# Antibody Fv design against the GAF domain of an E. coli regulatory protein

## The starting interface

The starting design is an antibody Fv that sits on a loop-rich face of its target, the GAF domain of the PTS-dependent dihydroxyacetone kinase operon regulatory protein from Escherichia coli. Every structure and binding effect here is computed, not measured.

Target sequence: AMLTLGQAALEDAWEYMAPRECALFILDETACILSRNGDPQTLQQLSALGFNDGTYCAEGIIGTCALSLAAISGQAVKTMADQHFKQVLWNWAFCATPLFDSKGRLTGTIALACPVEQTTAADLPLTLAIAREVGNLL

Starting design: VH: QITLKESGPTLVKPTQTLTLTCTVSGFSLTSNAVHWIRQPPGKALEWLGVIYYDDSKTYNAAFMSRLTITKDNSKNQVVLTMNNMDPVDTATYYCARVYGATRTFAYWGQGTLVTVSS VL: DIQMTQSPSSLSASVGDRVTITCKASQDIDNFLAWYQQKPGKAPKLLIYDASNLQTGVPDRFSGSGYGTDFTFTISSLQPEDIATYFCQQTYDRLATFGQGTKLEIK

Predicted structure:
Amino acid sequence: AMLTLGQAALEDAWEYMAPRECALFILDETACILSRNGDPQTLQQLSALGFNDGTYCAEGIIGTCALSLAAISGQAVKTMADQHFKQVLWNWAFCATPLFDSKGRLTGTIALACPVEQTTAADLPLTLAIAREVGNLL
Amino acid sequence: QITLKESGPTLVKPTQTLTLTCTVSGFSLTSNAVHWIRQPPGKALEWLGVIYYDDSKTYNAAFMSRLTITKDNSKNQVVLTMNNMDPVDTATYYCARVYGATRTFAYWGQGTLVTVSS
Amino acid sequence: DIQMTQSPSSLSASVGDRVTITCKASQDIDNFLAWYQQKPGKAPKLLIYDASNLQTGVPDRFSGSGYGTDFTFTISSLQPEDIATYFCQQTYDRLATFGQGTKLEIK
Repeated sequence: AMLTLGQAALEDAWEYMAPRECALFILDETACILSRNGDPQTLQQLSALGFNDGTYCAEGIIGTCALSLAAISGQAVKTMADQHFKQVLWNWAFCATPLFDSKGRLTGTIALACPVEQTTAADLPLTLAIAREVGNLL
Repeated sequence: QITLKESGPTLVKPTQTLTLTCTVSGFSLTSNAVHWIRQPPGKALEWLGVIYYDDSKTYNAAFMSRLTITKDNSKNQVVLTMNNMDPVDTATYYCARVYGATRTFAYWGQGTLVTVSS
Repeated sequence: DIQMTQSPSSLSASVGDRVTITCKASQDIDNFLAWYQQKPGKAPKLLIYDASNLQTGVPDRFSGSGYGTDFTFTISSLQPEDIATYFCQQTYDRLATFGQGTKLEIK
């Protein structure tokens, strides 16, 4: 599907960012995780919190988080620490940018997660750049 | 190669202001938070506060009236200032960095003992 | 504030012994607990995070368990280099709080 192209984009982004402690995600229009890439230890920590391929990240399931809010708002969103509803996410920062097709319909979301202690001002712009790259390949 | 090192005076008189500097290497203050933690002799560690990449800060409420943490990203320095020192503030002062998304401290400076005495 | 209470305060054991230290939280902290080793004059060294996960490079004779309020740290076979003070930290709250420590000595 179109999100197969997103896997290649995530792999390229991770190659650029390594060895940074972060994870990159592609979600579908229902906020289901389709693919992940990134630092193996960071991915393992997120898996222990339930962030695996096939996991549903809608706000009703995980609470307030950039993964759930980007699709709802239609905007790039960053959430960190106690901005998250669930306390288990308070050690994390999330950045997410929604993907739209040529008719303006939501097709998915590009996201980044990292320890809140290690987030940087470039994290949200990175998700914007990846989302633009993937959107151009539609 | 991630290192933190505390420097500053080892003796301070009561009521004086303590200023300690944490010099870091192997990571950037524009993408990493740094914490201050102290340990009175023979007692438990006490968390003092943290400064984040964007200069936002959180302090332990017990110390916040006299505690300030600042940093200089270009010099790789984080500075602790604590006013109105008292003999009970005698402790080893550490700067530290968290491991992953755990709020646990895997990276510590060597510590500096500060004695508050007349 | 979340209070952390350790027991025992000191412990003497022989090389090869199984050593157990406990830590109790004043409220439910799920599995958000860490264990540290501190040798005299040195900074603490992280051994275990999230109650049971070994930090990279830590020997597997160290282990941890627990959930909620009661936590256990174990050294399965004590070695001479394990002489240190051990203490827990809750990582549930932004305000980190630490146990008072258990001083471990070898007979």

Binder residues are marked HC (heavy chain) or LC (light chain), and numbering is sequential along each chain, not an antibody scheme.

HC A33, H35 and V98 gather around target E117. HC Y53 lies against target T119 to A121 and reaches K78, while HC A101 and R103 meet target N91. To one side, LC F32 and Y92 touch target V88 and Q87 respectively. Each round modifies the current lead, initially this design.

## The loops facing target K78, N91 and E117

Round 1 combines HC Y53F and HC A101S. The tyrosine hydrogen-bonds to target K78 and rests on T119, T120 and A121. The alanine makes a backbone hydrogen bond to target N91 and nestles against N91, W92 and P115. The predicted effect is negative, and the variant has no reliable placement. Losing the tyrosine hydroxyl or adding a polar group in a snug site could each be responsible.

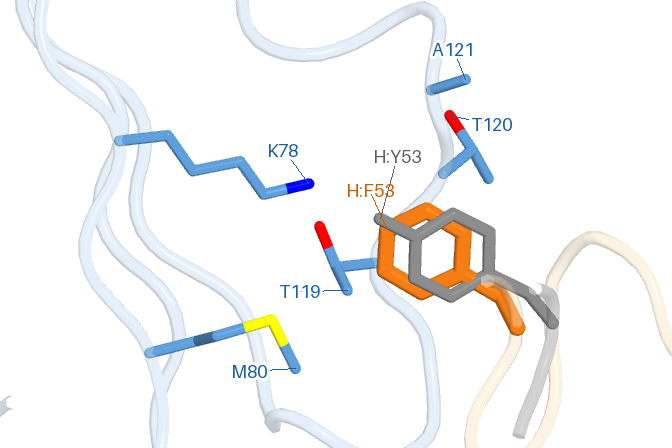
HC Y53F beside target K78, M80 and T119 to A121, with the old side chain gray, the new one orange and target residues blue. Throughout, dashed lines are the polar contacts of just the one model drawn; some don't hold up in repeat predictions, and the text doesn't count them.

Round 2 tries HC V98H and HC G100Y. The valine leans on target E117, and the glycine grazes target E21, Q45, P115 and Q118. The pair has a negative predicted effect. No clear binding mode emerges, perhaps because this stretch of CDR-H3 lacks room for the added rings.

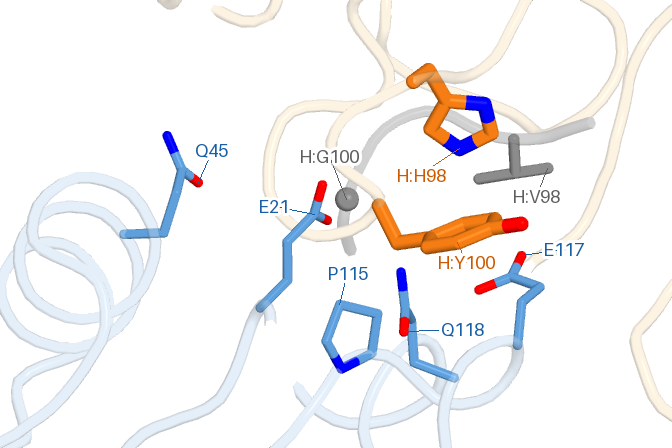
HC G100Y and V98H with target E21, Q45, P115, E117 and Q118.

Round 3 brings HC Y99L, HC R103W and LC R94Y. HC Y99 hydrogen-bonds to target Q41, HC R103 both hydrogen-bonds to and lies against target N91, and LC R94 only brushes target D82. Together they are predicted to have a negative effect. The new contacts are uncertain, so lost hydrogen bonds and added aromatic bulk remain equally plausible causes.

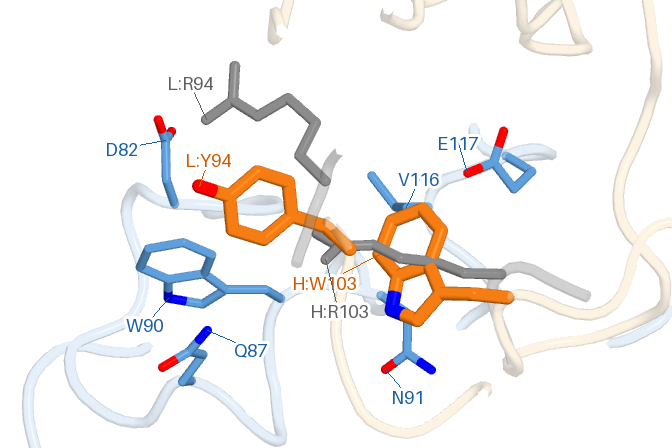
HC R103W and LC R94Y among target D82, Q87, W90, N91, V116 and E117.

Round 4 makes one substitution, HC A33H. The alanine sits against target E117, and their backbones share a hydrogen bond. The effect is computed to be negative, with no dependable pose. Backbone pairing needs a close approach, which histidine probably obstructs.

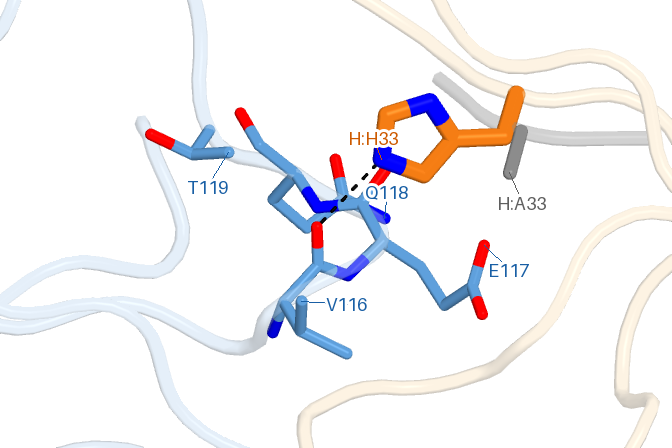
HC A33H next to target V116 to T119.

Round 5 pairs HC A101Y, at the contact with target N91, W92 and P115, with LC F32L, which replaces a ring resting on target V88. The predicted effect is negative. The complex cannot be modelled with confidence; tyrosine may crowd the alanine's site, or leucine may cover target V88 less well.

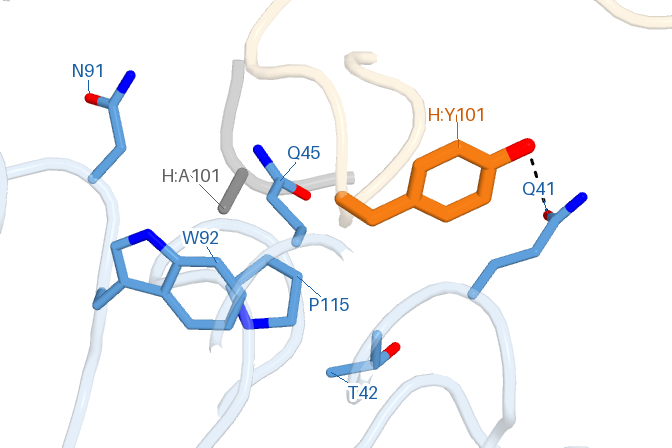
HC A101Y with target Q41, T42, Q45, N91, W92 and P115.

In round 6, HC A101G alone removes the methyl group facing target N91, W92 and P115. This too has a negative predicted effect and leaves the pose unresolved. Glycine likely gives up packing and loosens the loop. Alanine appears to suit the site, although the serine and tyrosine variants each carry another substitution.

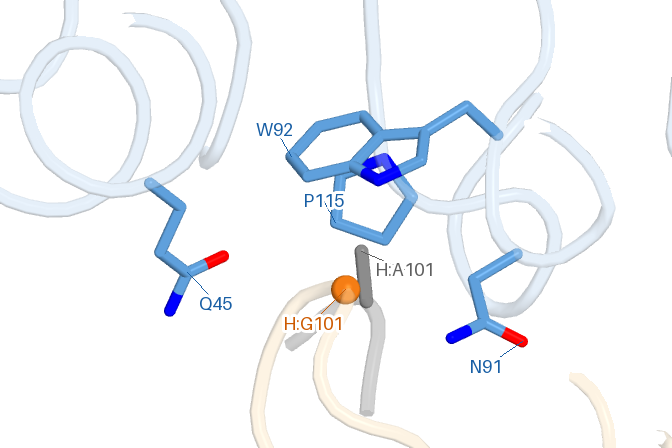
HC A101G near target Q45, N91, W92 and P115.

Round 7 combines HC H35R, HC R103I and LC T91S. HC H35 hydrogen-bonds to target E117, HC R103 bonds to and touches target N91, and LC T91 has no lasting target contact. The predicted effect is positive, and all three enter the current lead.

HC R35 now forms a salt bridge with target E117. HC I103 stays against target N91 without the hydrogen bond, and LC S91 just reaches the same residue. Elsewhere, LC R94 settles on target D82 and LC Y92 loses its packing against target Q87. Pairing a positive charge with the glutamate is a plausible source of the gain, but this round cannot separate the substitutions.

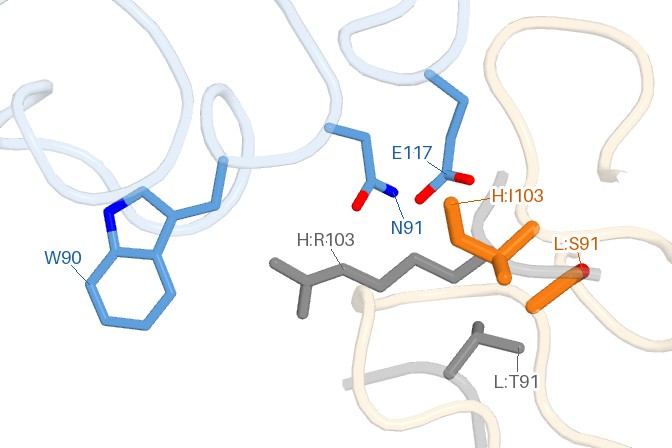
HC R103I and LC T91S with target W90, N91 and E117.

## CDR-H3 and CDR-H2 near target E21 and M80

Round 8 tests HC Y99L alone. In the current lead, the tyrosine only skims target E21. The substitution has a positive predicted effect and is carried forward. Leucine touches target E21 just as lightly, so the contacts do not explain the gain. The result hints that the other substitutions caused the setback in round 3, though the background has since changed.

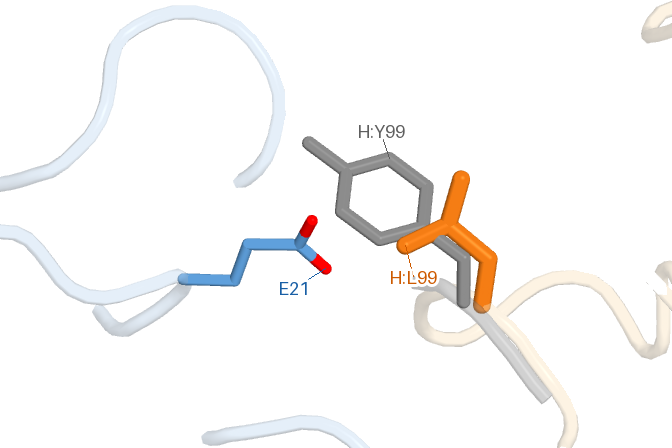
HC Y99L beside target E21.

Round 9 introduces HC S56K, V98H and G100S. HC S56 brushes target M80, HC V98 rests on target E117 and makes a backbone hydrogen bond to Q118, and HC G100 lightly touches target E21, P115, E117 and Q118. The predicted effect is strongly negative, and no trustworthy pose remains. Crowding in CDR-H3 would fit both this result and round 2, but the lysine may also contribute.

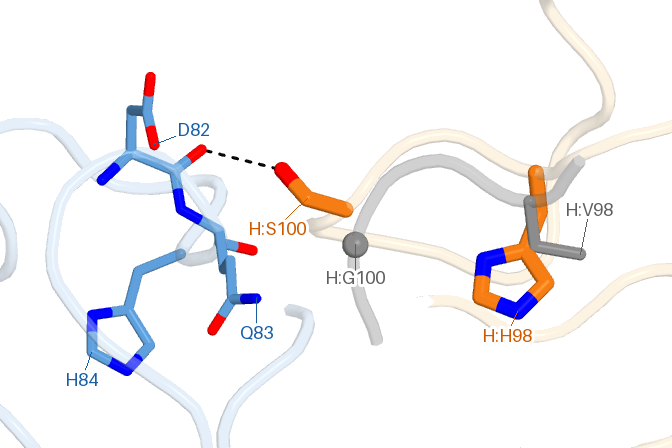
HC G100S and V98H, with the old binder laid onto the new pose and target D82, Q83 and H84 drawn.

Round 10 makes HC Y53H. The tyrosine hydrogen-bonds to target K78 and lies against K78, M80 and T119 to A121. A large negative effect is predicted. With no settled pose to inspect, the likely reading is that the smaller, more polar ring neither covers this patch nor reaches the lysine.

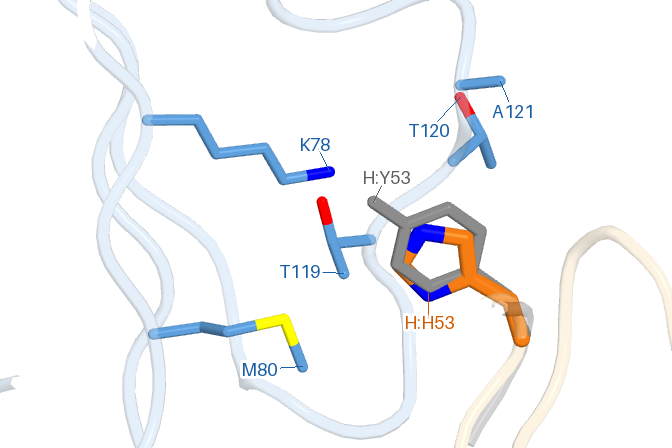
HC Y53H with target K78, M80 and T119 to A121.

Round 11 groups HC V50K, Y52N and V98H. HC V50 grazes target E117, HC Y52 covers target M80 and V116, and HC V98 engages target E117 and Q118. The computed effect is strongly negative, and the binder's placement is unclear. Lost aromatic packing, a poorly accommodated lysine or the histidine could each be at fault.

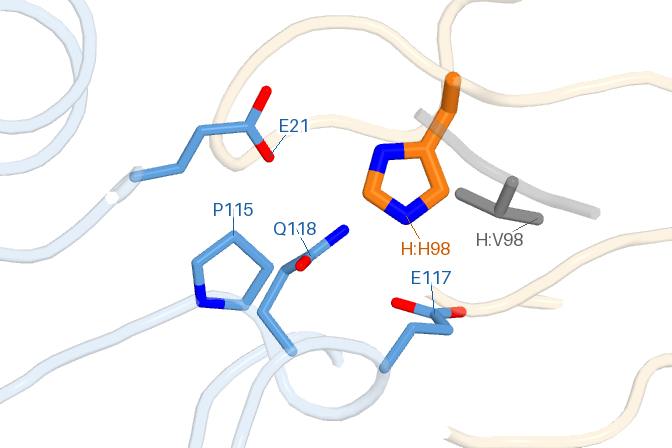
HC V98H among target E21, P115, E117 and Q118.

## Around target E117

Round 12 couples the reversion HC R35H with HC Y53H. The arginine holds the salt bridge to target E117, and the tyrosine spans target K78, M80 and T119 to A121. Their predicted effect is strongly negative, without a credible pose. Since HC Y53H alone already has a large predicted cost, this says little about the reversion.

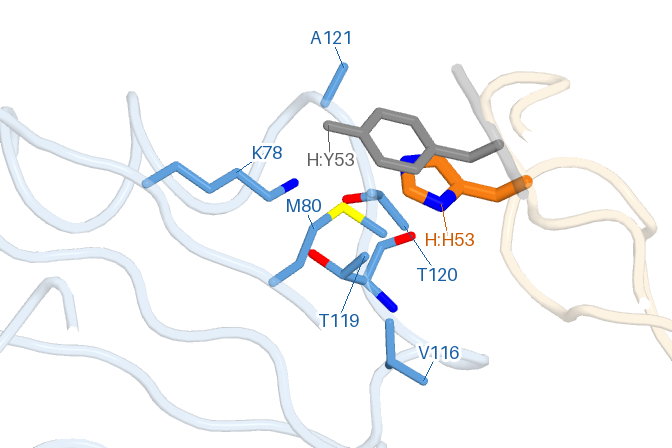
HC Y53H facing target K78, M80, V116 and T119 to A121.

In round 13, HC V50A shortens a side chain that only just meets target E117. The prediction is a negative effect. Alanine has no steady contact with the target, and other contacts rearrange. HC T30 and G100 gain backbone hydrogen bonds to target T120 and E21 respectively, and HC L99 settles on target E21. Packing is lost between HC Y52 and target M80, HC Y53 and target K78, and LC R94 and target D82. The valine may therefore support its neighbours despite scarcely touching the target itself.

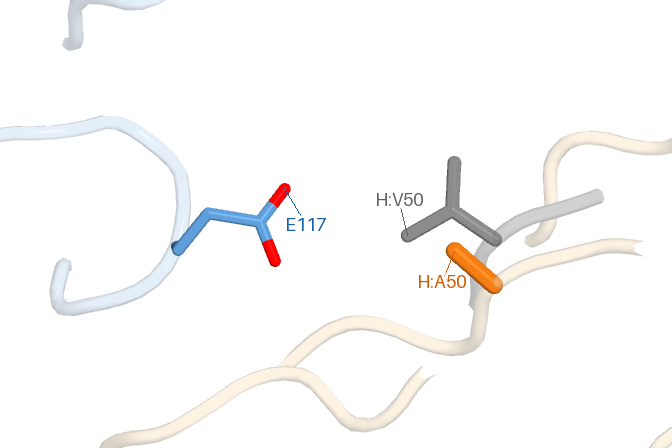
HC V50A beside target E117.

## The rim near target A48 and the K78 to E117 surface

Round 14 pairs HC A106Q with LC N31R; neither original residue makes a stable target contact. The predicted effect is positive, and both join the current lead. HC Q106 still has no steady contact, LC R31 brushes target A48, and LC D93 gains a hydrogen bond to target Q87. An indirect adjustment of the loops is possible, but the direct contacts explain little, and neither substitution can be credited alone.

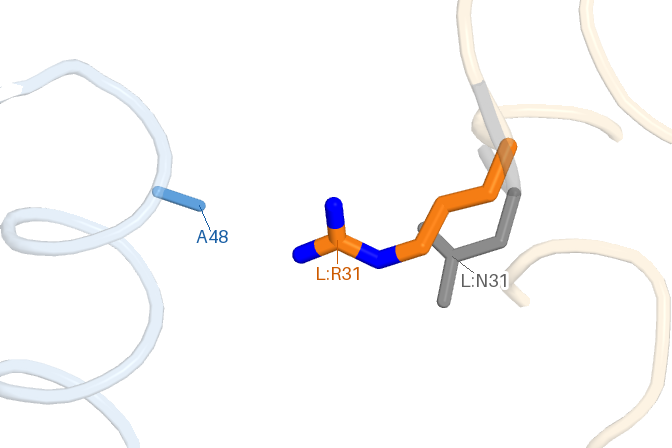
LC N31R near target A48.

Round 15 applies HC R35F to the arginine that pairs with target E117. The effect is predicted to be strongly negative, and the model finds no convincing arrangement. Phenylalanine offers the carboxylate neither a charge nor a hydrogen bond, whereas arginine offers both and histidine the latter. This suggests that the glutamate needs a polar partner here.

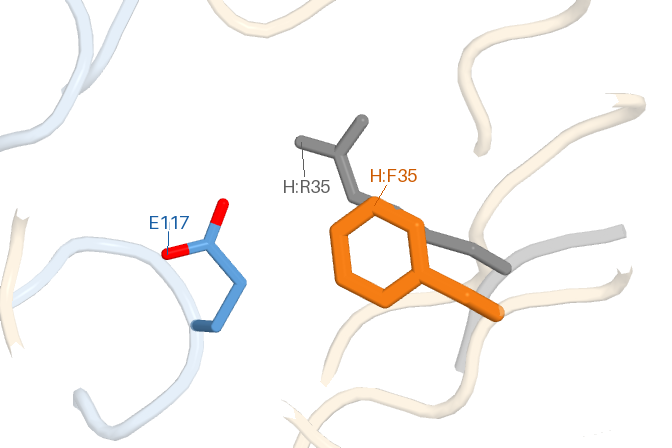
HC R35F opposite target E117.

Round 16 tests HC Y53F by itself. The tyrosine hydrogen-bonds to target K78 and contacts K78 and T119 to A121. Its replacement has a negative predicted effect. Phenylalanine still lies on target T119 to A121 and picks up M80, but loses K78. HC L99 gains packing on target E21, while LC Y92 and D93 lose their hydrogen bonds to target N91 and Q87, and LC R94 loses its packing on target D82. Together with the larger predicted cost of histidine, this suggests that both the ring and the hydroxyl contribute.

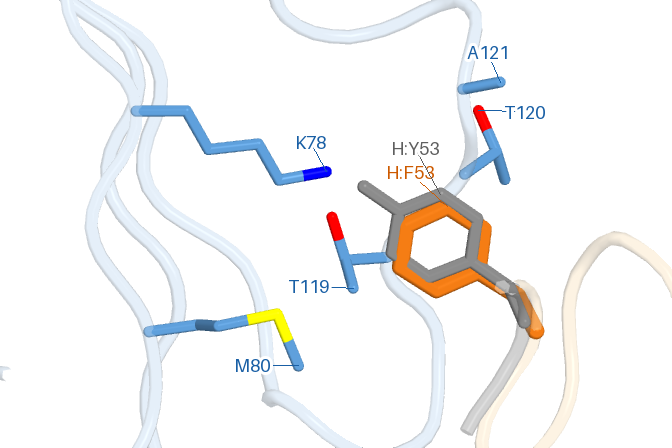
HC Y53F against target K78, M80 and T119 to A121.

## The whole interface

The best design is the lead from round 14, carrying HC H35R, Y99L, R103I and A106Q with LC N31R and T91S. The predicted effect relative to the start is strongly positive, and the modelled interface is moderately confident.

Final design: VH: QITLKESGPTLVKPTQTLTLTCTVSGFSLTSNAVRWIRQPPGKALEWLGVIYYDDSKTYNAAFMSRLTITKDNSKNQVVLTMNNMDPVDTATYYCARVLGATITFQYWGQGTLVTVSS VL: DIQMTQSPSSLSASVGDRVTITCKASQDIDRFLAWYQQKPGKAPKLLIYDASNLQTGVPDRFSGSGYGTDFTFTISSLQPEDIATYFCQQSYDRLATFGQGTKLEIK

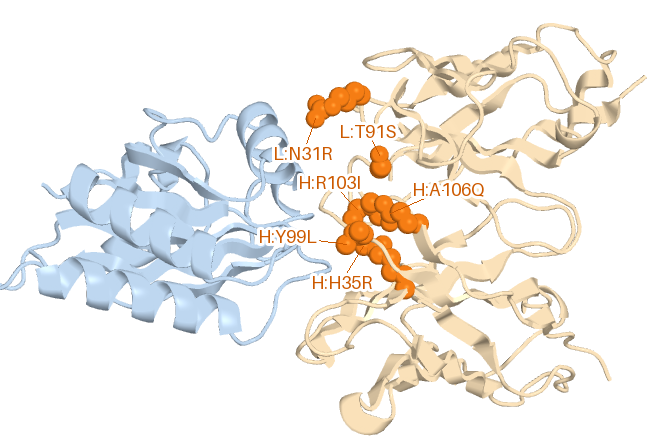
The final complex, with the target pale blue, the binder pale orange and side chains that differ from the start as orange spheres.

The predictions favor a binder built around target E117, with a positively charged arginine at HC 35, a small alanine at HC 33 allowing backbone pairing, and aliphatic HC V98 and I103 alongside. Neighbouring target Q118 takes hydrogen bonds from HC N32 and the backbone at HC V98 and G100, and touches HC L99, where leucine is preferred to tyrosine.

They also favor tyrosine at HC 53, its ring on target T119 to A121 and its hydroxyl toward K78, with HC Y52 covering target M80 and V116. Alanine suits HC 101, against target W92 and P115 with a backbone bond to N91. On the light chain side, LC Y92 and R94 add backbone bonds to target N91, LC D93 hydrogen-bonds to target Q87, and LC R94 forms a salt bridge with target D82.

The predictions disfavor a nonpolar ring at HC 35, histidine's bulk at HC 33, phenylalanine or histidine at HC 53, and trimming HC V50 or A101. Larger residues at HC 98, 100 and 101 also look unfavorable, though that evidence comes only from combined substitutions.